Fitting a two-helix minibinder to glucose-1-phosphate adenylyltransferase

A phenylalanine sits on a strand in the middle of this site, with other greasy side chains nearby and charged loops around the edge. It belongs to glucose-1-phosphate adenylyltransferase from Lactobacillales, and the sequence used here may be just one domain of the enzyme. Every structure and binding outcome below comes from calculation, not from experiment.

Target: MEYIGEDNELHSRDRSWKIYSKNLIAPPNFITEEASVKNSLVVDGCFVSGKVNHSILSTNVQVKKDAEITDSFIMSGAIIGEGAKIKRAIVGENAVIGDGVEIDGTGKDVQVVGYNEVVGVPNED

Starting binder: DSDNKEMIIFAFKLIERLFKNVQKEEKNGGSPKKRQFFREVILKFISIVSKFKDGEELPEEFKEKIIKKLLKKLAN

This is the structural model for those sequences.
Amino acid sequence: MEYIGEDNELHSRDRSWKIYSKNLIAPPNFITEEASVKNSLVVDGCFVSGKVNHSILSTNVQVKKDAEITDSFIMSGAIIGEGAKIKRAIVGENAVIGDGVEIDGTGKDVQVVGYNEVVGVPNED
Amino acid sequence: DSDNKEMIIFAFKLIERLFKNVQKEEKNGGSPKKRQFFREVILKFISIVSKFKDGEELPEEFKEKIIKKLLKKLAN
């Protein structure tokens, strides 16, 4: 474990089950105390501080605090900004989703963010 | 095992929705960038599925079937 924190793994939401890290290379995924990961597949190298439900995170994904991801496939290296809400979307490799951005593919069409695409304002205005 | 299968089926259905969208756009002039994006999504998902340990994390026949279907979509 490369990241030293408090008892984060003890406070994670592992009441029923989780499938991240189980079928791929588990370390060094890091799930913060405030994060929630349910019914999701998380590949190695991810840093998760938000809520992830019924989604797939590829390698080296960052999910910043208060972000919410549901029914989505997040490809390698993508950065999901603070408070962003992603539903039923495919987020391309190395895409950057700005803080508070909402992408909602609920309904007929999956929403798509291309690789290297920047949506919203990452970090600064 | 069964949880892994369900997540892979979910992702496959999500990818099928993307594919139908790409096909519709191609009939209306198309977008080569969206076709390439679709190819990259498929290749990445094949890589993920391929890393499951046969018989332990994913049934071998199911893994083979999903990969075969994904490869077929790349050909289209």

The binder is a 76-residue miniprotein. Its first helix lays Met7, Phe10, Leu14 and Leu18 across the target from His54 to Ile90. Its second covers the target's central Phe73 with Val41, Phe45 and Ile48, while Lys44 pairs with the target's Glu93. Substitutions are always in the binder, and each mutant is built on and compared with the incumbent, the best design so far.

What does p.Lys33Arg + p.Glu40Arg do in the second helix? Prediction: the ranking hardly moves. Position 33 has no lasting contact with either side chain. Glu40 only grazes the target, whereas Arg40 forms a salt bridge with the target's Glu93 and rests on its Tyr115. Binder Lys44 already pairs with Glu93, so another positive charge may add little.

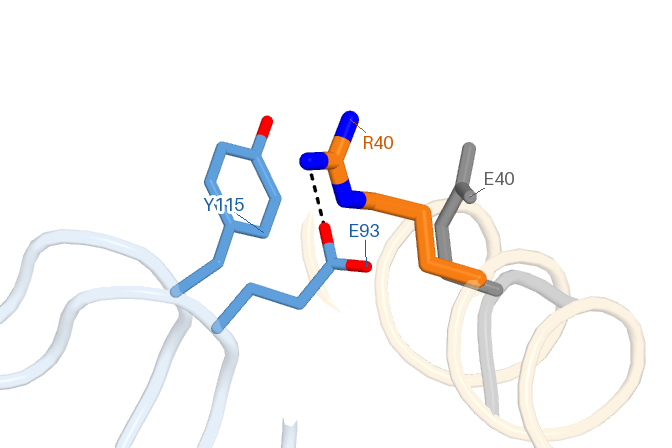
p.Glu40Arg beside Glu93 and Tyr115, with the old side chain gray, the new one orange and target residues blue. These views use one predicted model apiece and draw its polar contacts as dashes; the text counts only contacts that most of the models share.

How does p.Asp3Ala + p.Ala11Lys fare in the first helix? Prediction: it is strongly disfavored by the calculation, which finds no reliable pose. Asp3 has no steady contact to lose, while Ala11 lies just against the target's Ile56. A long, charged lysine in that spot is the likelier culprit, though the pair cannot separate the two effects.

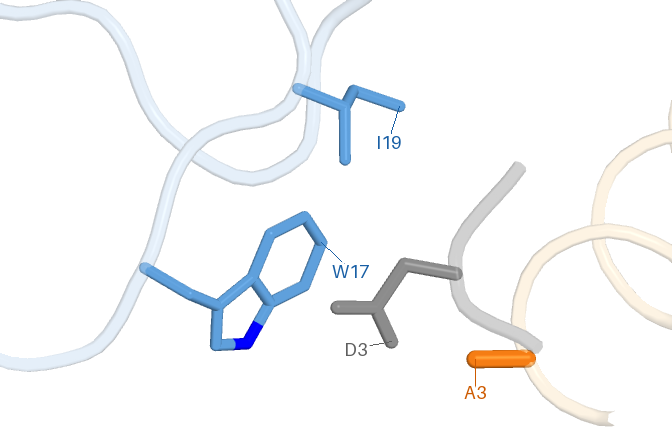
p.Asp3Ala, laid onto the incumbent's pose, near target Trp17 and Ile19.

What about an aromatic in each helix, p.Asn4Tyr + p.Val41Phe? Prediction: it ranks lower. Tyr4 reaches the target's Tyr20, Leu41 and Ser21 backbone, where Asn4 made no steady contact. Phe41 keeps valine's hold on target Phe73 and Met75 and adds Ile90 and a backbone hydrogen bond to Tyr115. However, binder Ile48 loses Phe73, so the extra bulk may disturb the existing fit.

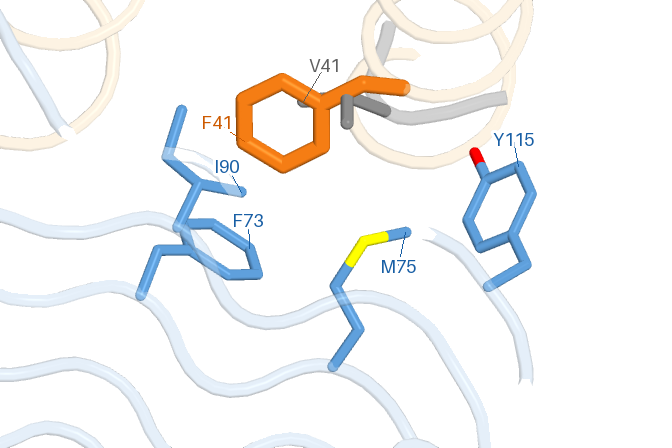
p.Val41Phe among target Phe73, Met75, Ile90 and Tyr115.

How does the first helix respond to p.Asp3Met + p.Met7Ser? Prediction: computed affinity falls sharply. Met3 finds the target's Asn39, and Ser7 hydrogen-bonds to that residue's backbone, but Met7's packing against target His54 and Ser55 is gone. A small polar group seems a poor replacement for that nonpolar surface.

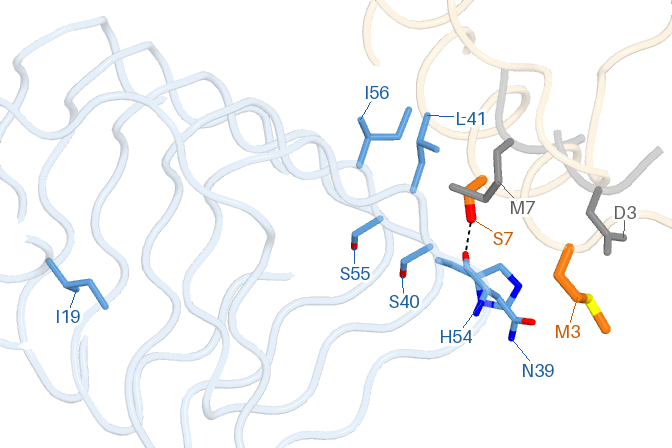
p.Asp3Met and p.Met7Ser near target Asn39, His54 and Ser55.

What happens with p.Phe10Arg + p.Ile48Gln? Prediction: the mutant ranks far lower and has no dependable pose. In the incumbent, Phe10 lies against the target's His54 and Asp71, and Ile48 against its Val43 and Phe73. Each helix trades a hydrophobic contact residue for a polar one, and either loss could be responsible.

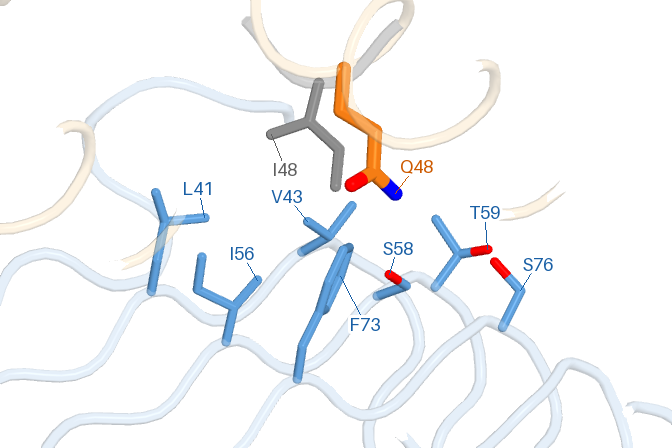
p.Ile48Gln, superimposed on the incumbent's pose, with target Val43 and Phe73.

Does p.Asn21Gln, in the first helix, make a difference? Prediction: it is expected to boost binding, and this mutant becomes the incumbent. Asn21 only brushes the target's Asp109. Glutamine, longer by a methylene, settles against Asp109 and Val110 and hydrogen-bonds to the Val110 backbone. The added reach plausibly brings the same amide chemistry within range of this loop.

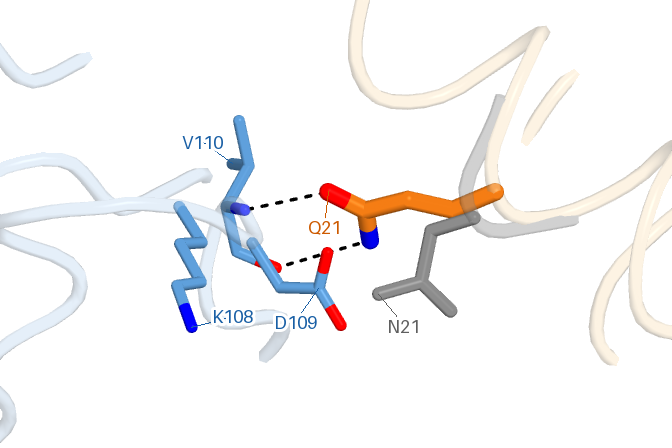
p.Asn21Gln next to target Lys108, Asp109 and Val110.

What follows from p.Asp1Ser + p.Lys44Glu? Prediction: it is heavily disfavored, and no trustworthy pose emerges. Asp1, at the binder's tip, has no steady target contact. Lys44 lies on the target's Met75 and forms the salt bridge with its Glu93, so reversing the charge probably turns attraction into repulsion, with nothing nearby to compensate.

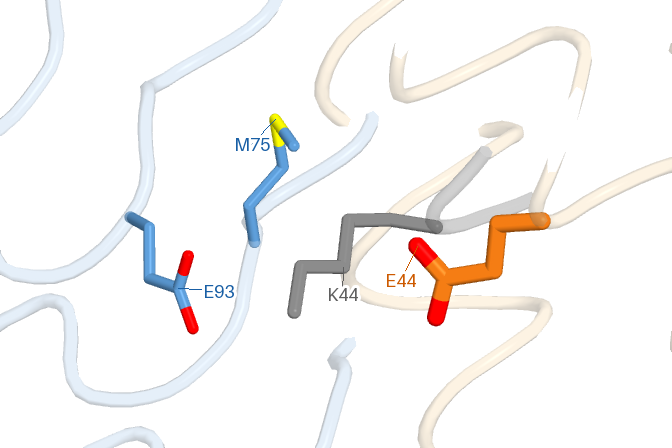
p.Lys44Glu, placed on the incumbent's pose, beside target Met75 and Glu93.

How does p.Met7Leu compare? Prediction: computed affinity stays about level, and the incumbent remains. Leucine keeps methionine's contacts with target Leu41 and His54, exchanging Asn39 and Ser55 for Ser40 and Ile56. This patch appears to accept a differently shaped hydrophobe of similar size.

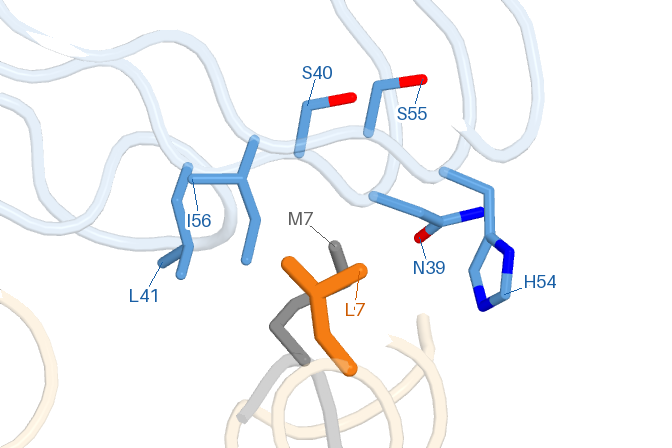
p.Met7Leu against target Ser40, Leu41, His54 and Ile56.

And the combination p.Met7Leu + p.Lys44Glu? Prediction: it ranks far lower, without a credible pose. Since Leu7 alone is neutral, suspicion falls on Glu44, which again removes the positive partner of the target's Glu93.

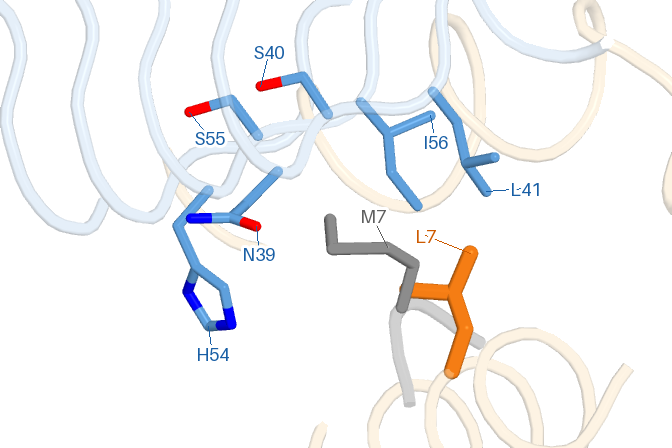
p.Met7Leu, overlaid on the incumbent's pose, near target Leu41 and His54.

Where does p.Leu18Tyr + p.Gln36Asp land? Prediction: about even with the incumbent. Tyr18 retains leucine's contact with the target's Ile90 and extends to Val112, while position 36 only skims target Tyr115 before and after. Binder Val41 loses Ile90 and Met7 loses target Asn39, so gains and losses may cancel.

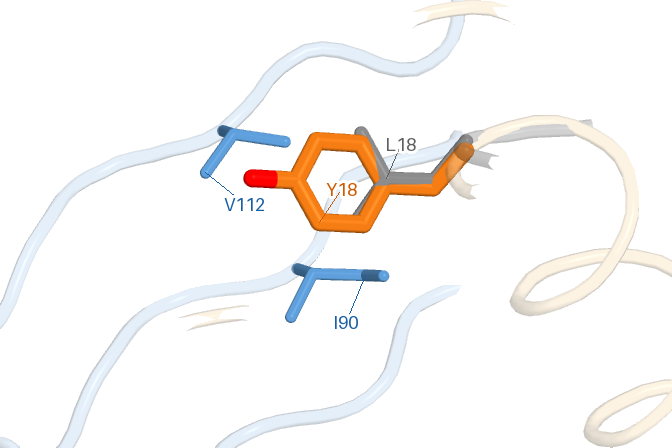
p.Leu18Tyr over target Ile90 and Val112.

What is the effect of p.Met7Ile + p.Leu18Ala? Prediction: the calculation shows no clear preference. Ile7 holds the target's His54 and Ser55 and picks up Ile56, letting go of Asn39 and Leu41. Ala18 touches target Val110 instead of Ile90. Binder Phe37 and Val41 also leave Ile90, but Ile15 gains target Phe73, and such repacking may absorb the loss of bulk.

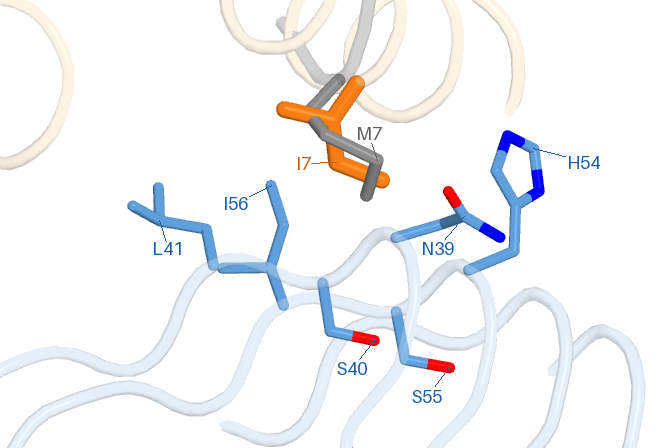
p.Met7Ile near target His54, Ser55 and Ile56.

What happens when p.Glu40Arg + p.Lys44Glu swaps charges along the second helix? Prediction: the mutant is favored by the calculation and takes over as incumbent. Arg40 supplies the salt bridge to the target's Glu93 and leans on its Tyr115. Glu44, though still close to Glu93, hydrogen-bonds to target Ser58 and Ser76 and lies against Phe73 and Met75. Neither substitution helped in its earlier pairings, so they appear to cooperate: arginine takes on lysine's job, freeing position 44 to engage the serines.

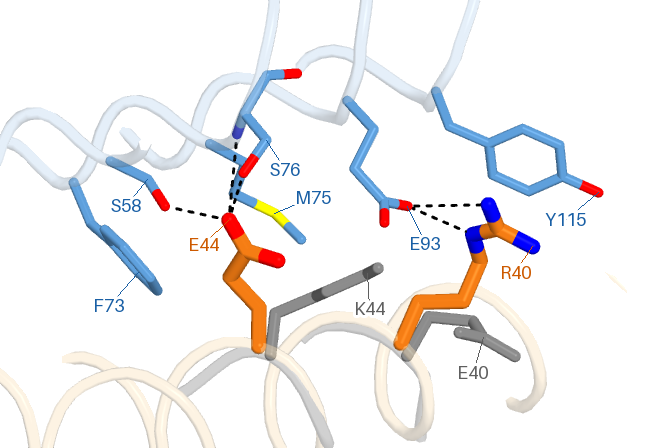
p.Glu40Arg and p.Lys44Glu with target Ser58, Ser76, Glu93 and Tyr115.

How does p.Asp1Ser + p.Leu18Tyr do on this background? Prediction: computed affinity rises, making this the new incumbent. Ser1, like the aspartate, stays clear of the target. Tyr18 again spans target Ile90 and Val112, and binder Phe37 shifts from Val113 to Tyr115. The ring's wider hydrophobic coverage is a tempting explanation, but Tyr18 brought no gain in its earlier pairing, so the credit stays with the pair in this setting.

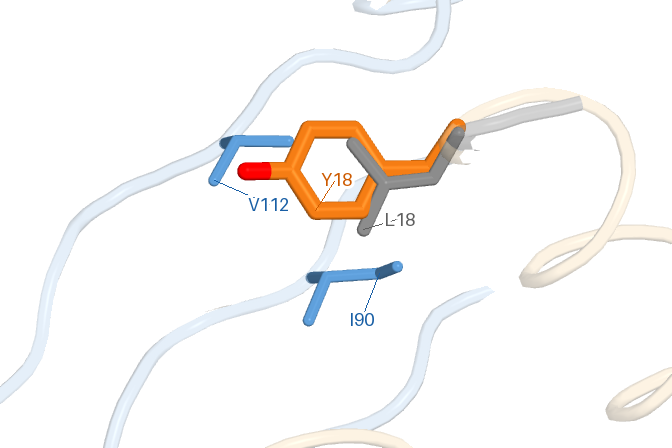
p.Leu18Tyr beside target Ile90 and Val112.

What does p.Asn4Leu + p.Ala11Lys bring? Prediction: it is expected to diminish binding. Asn4 grazes the target's Leu41, whereas Leu4 meets its Trp17 and Tyr20. Lys11 pushes in among target Ser55, Ile56 and Ser72 and hydrogen-bonds to the His54 backbone, while binder Leu14 loses Ser72. The new contacts may not repay the cost of enclosing a charge.

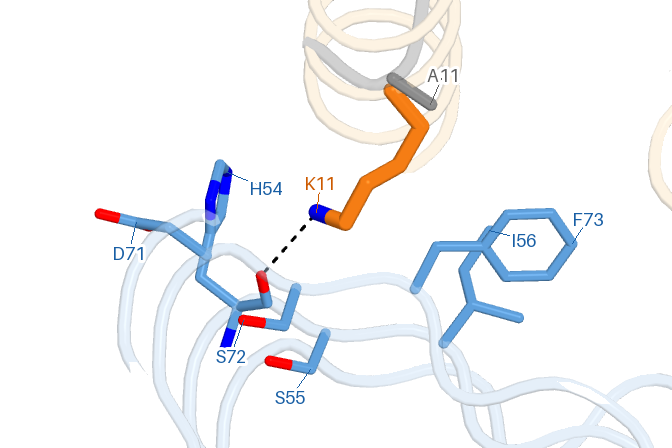
p.Ala11Lys among target His54, Ser55, Ile56 and Ser72.

What does p.Ala11Lys do alone? Prediction: computed affinity drops steeply, so lysine needs no partner to cause a loss. It makes the same contacts, with no salt bridge to offset its charge. Binder Leu14 again leaves target Ser72, and binder Arg17 comes off target Lys108. Alanine probably suits this spot because it lets the helix lie close.

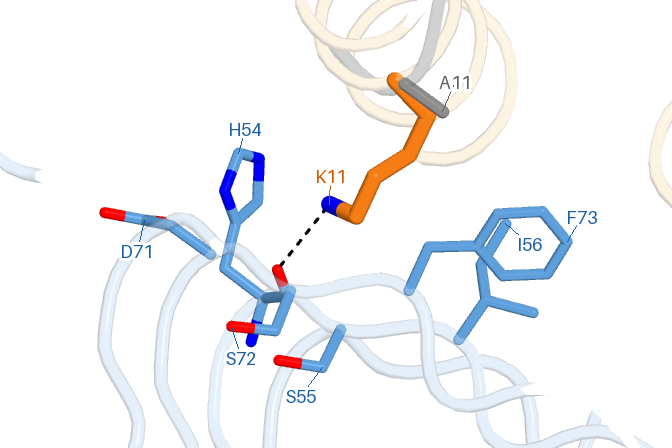
p.Ala11Lys near target His54, Ile56 and Ser72, with the old binder laid onto the new pose.

And with p.Met7Leu + p.Ala11Lys? Prediction: the mutant ranks lower. Leu7 takes up its earlier place by the target's Leu41 and Ile56, and Lys11 wedges in as before. Binder Leu14 loses target Ser72 and Ile48 loses target Val43. The contacts do not explain why the drop is milder than with lysine alone.

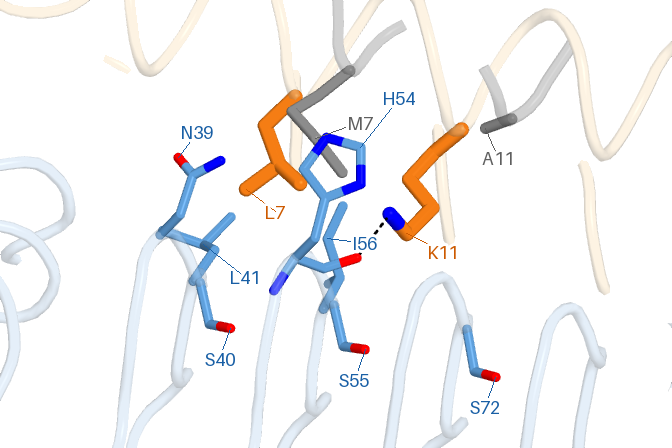
p.Met7Leu and p.Ala11Lys with target Leu41, His54, Ile56 and Ser72.

How does p.Leu14Val + p.Phe52Tyr turn out? Prediction: it is strongly disfavored. Val14 still touches the target's Ile90 and Val110 but falls short of Ser72. Tyr52, in a binder loop, sits on target Leu41 just as phenylalanine does. The shorter side chain at 14 is the more visible change, although the added hydroxyl cannot be ruled out.

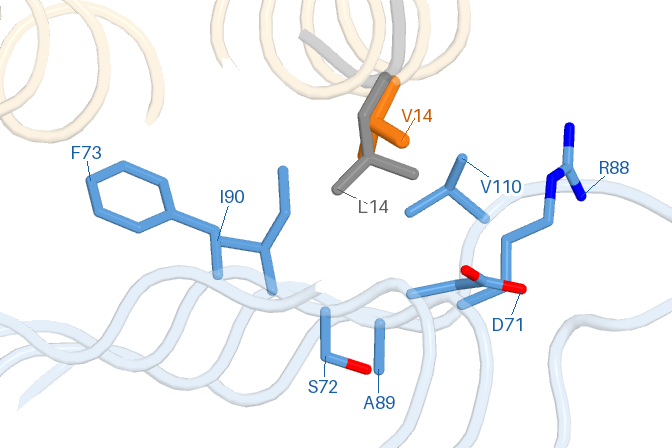
p.Leu14Val near target Ser72, Ile90 and Val110.

What comes of p.Ile8Lys in the first helix? Prediction: a large fall in computed affinity. Ile8 makes only glancing contact with the target's Leu41, and Lys8 makes no steady contact. So small a loss hardly explains the result; the isoleucine may instead support the binder's own fold.

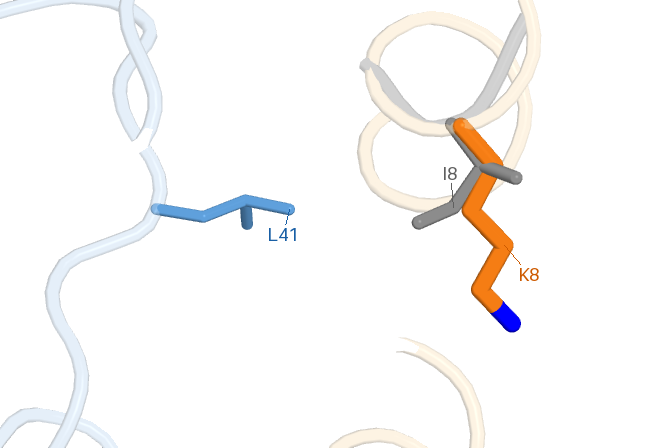
p.Ile8Lys beside target Leu41.

What about p.Leu14Ala + p.Arg40Trp? Prediction: it ranks far lower. Ala14 gives up the target's Ser72 and Ile90 and scarcely reaches Val110. Trp40 keeps target Tyr115 but cannot form the salt bridge, leaving binder Glu44 near target Glu93 without arginine's balancing charge. Either change could account for the drop.

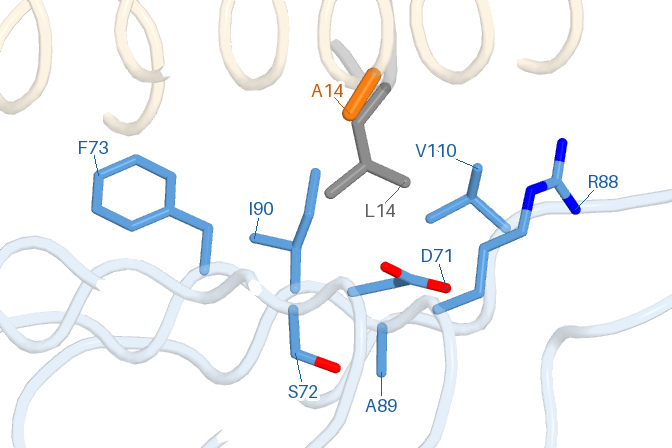
p.Leu14Ala near target Ser72, Ile90 and Val110.

The best design overall carries p.Asp1Ser + p.Leu18Tyr + p.Asn21Gln + p.Glu40Arg + p.Lys44Glu. It ranks far higher than the starting binder, and its interface is predicted with confidence.

Final binder: SSDNKEMIIFAFKLIERYFKQVQKEEKNGGSPKKRQFFRRVILEFISIVSKFKDGEELPEEFKEKIIKKLLKKLAN

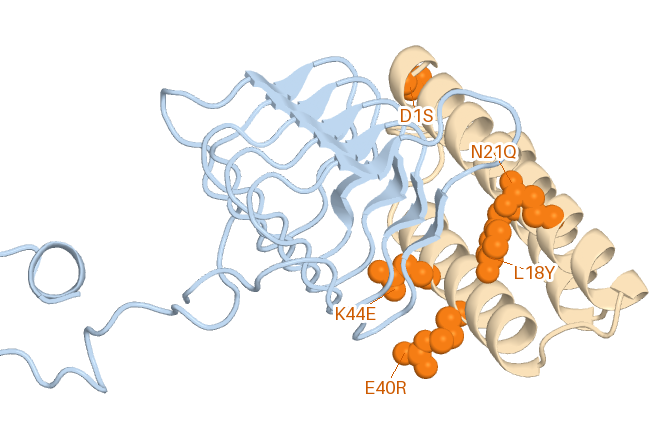
The final complex, with the target pale blue, the binder pale orange and side chains that differ from the start as orange spheres.

For this target, the predictions favor a broad hydrophobic face. Binder Ile15, Val41, Phe45 and Ile48 surround the target's Phe73, while Leu14, Tyr18 and Phe37 cover its Ile90. Near target His54, they favor keeping Phe10 and a medium hydrophobe at 7, whether methionine, leucine or isoleucine. Position 18 appears tolerant, with tyrosine in the best design.

Around that core, the calculations prefer glutamine at binder position 21 to reach the target's Val110 backbone, and a positive partner for the target's Glu93. Lys44 can serve, but Arg40 together with Glu44 ranks higher and also engages target Ser58 and Ser76.

They argue against lysine at binder positions 8 and 11, and against Glu44 without Arg40. Less certainly, because these changes came in pairs, they discourage shortening Leu14, enlarging Val41, and putting polar side chains at 7, 10 or 48.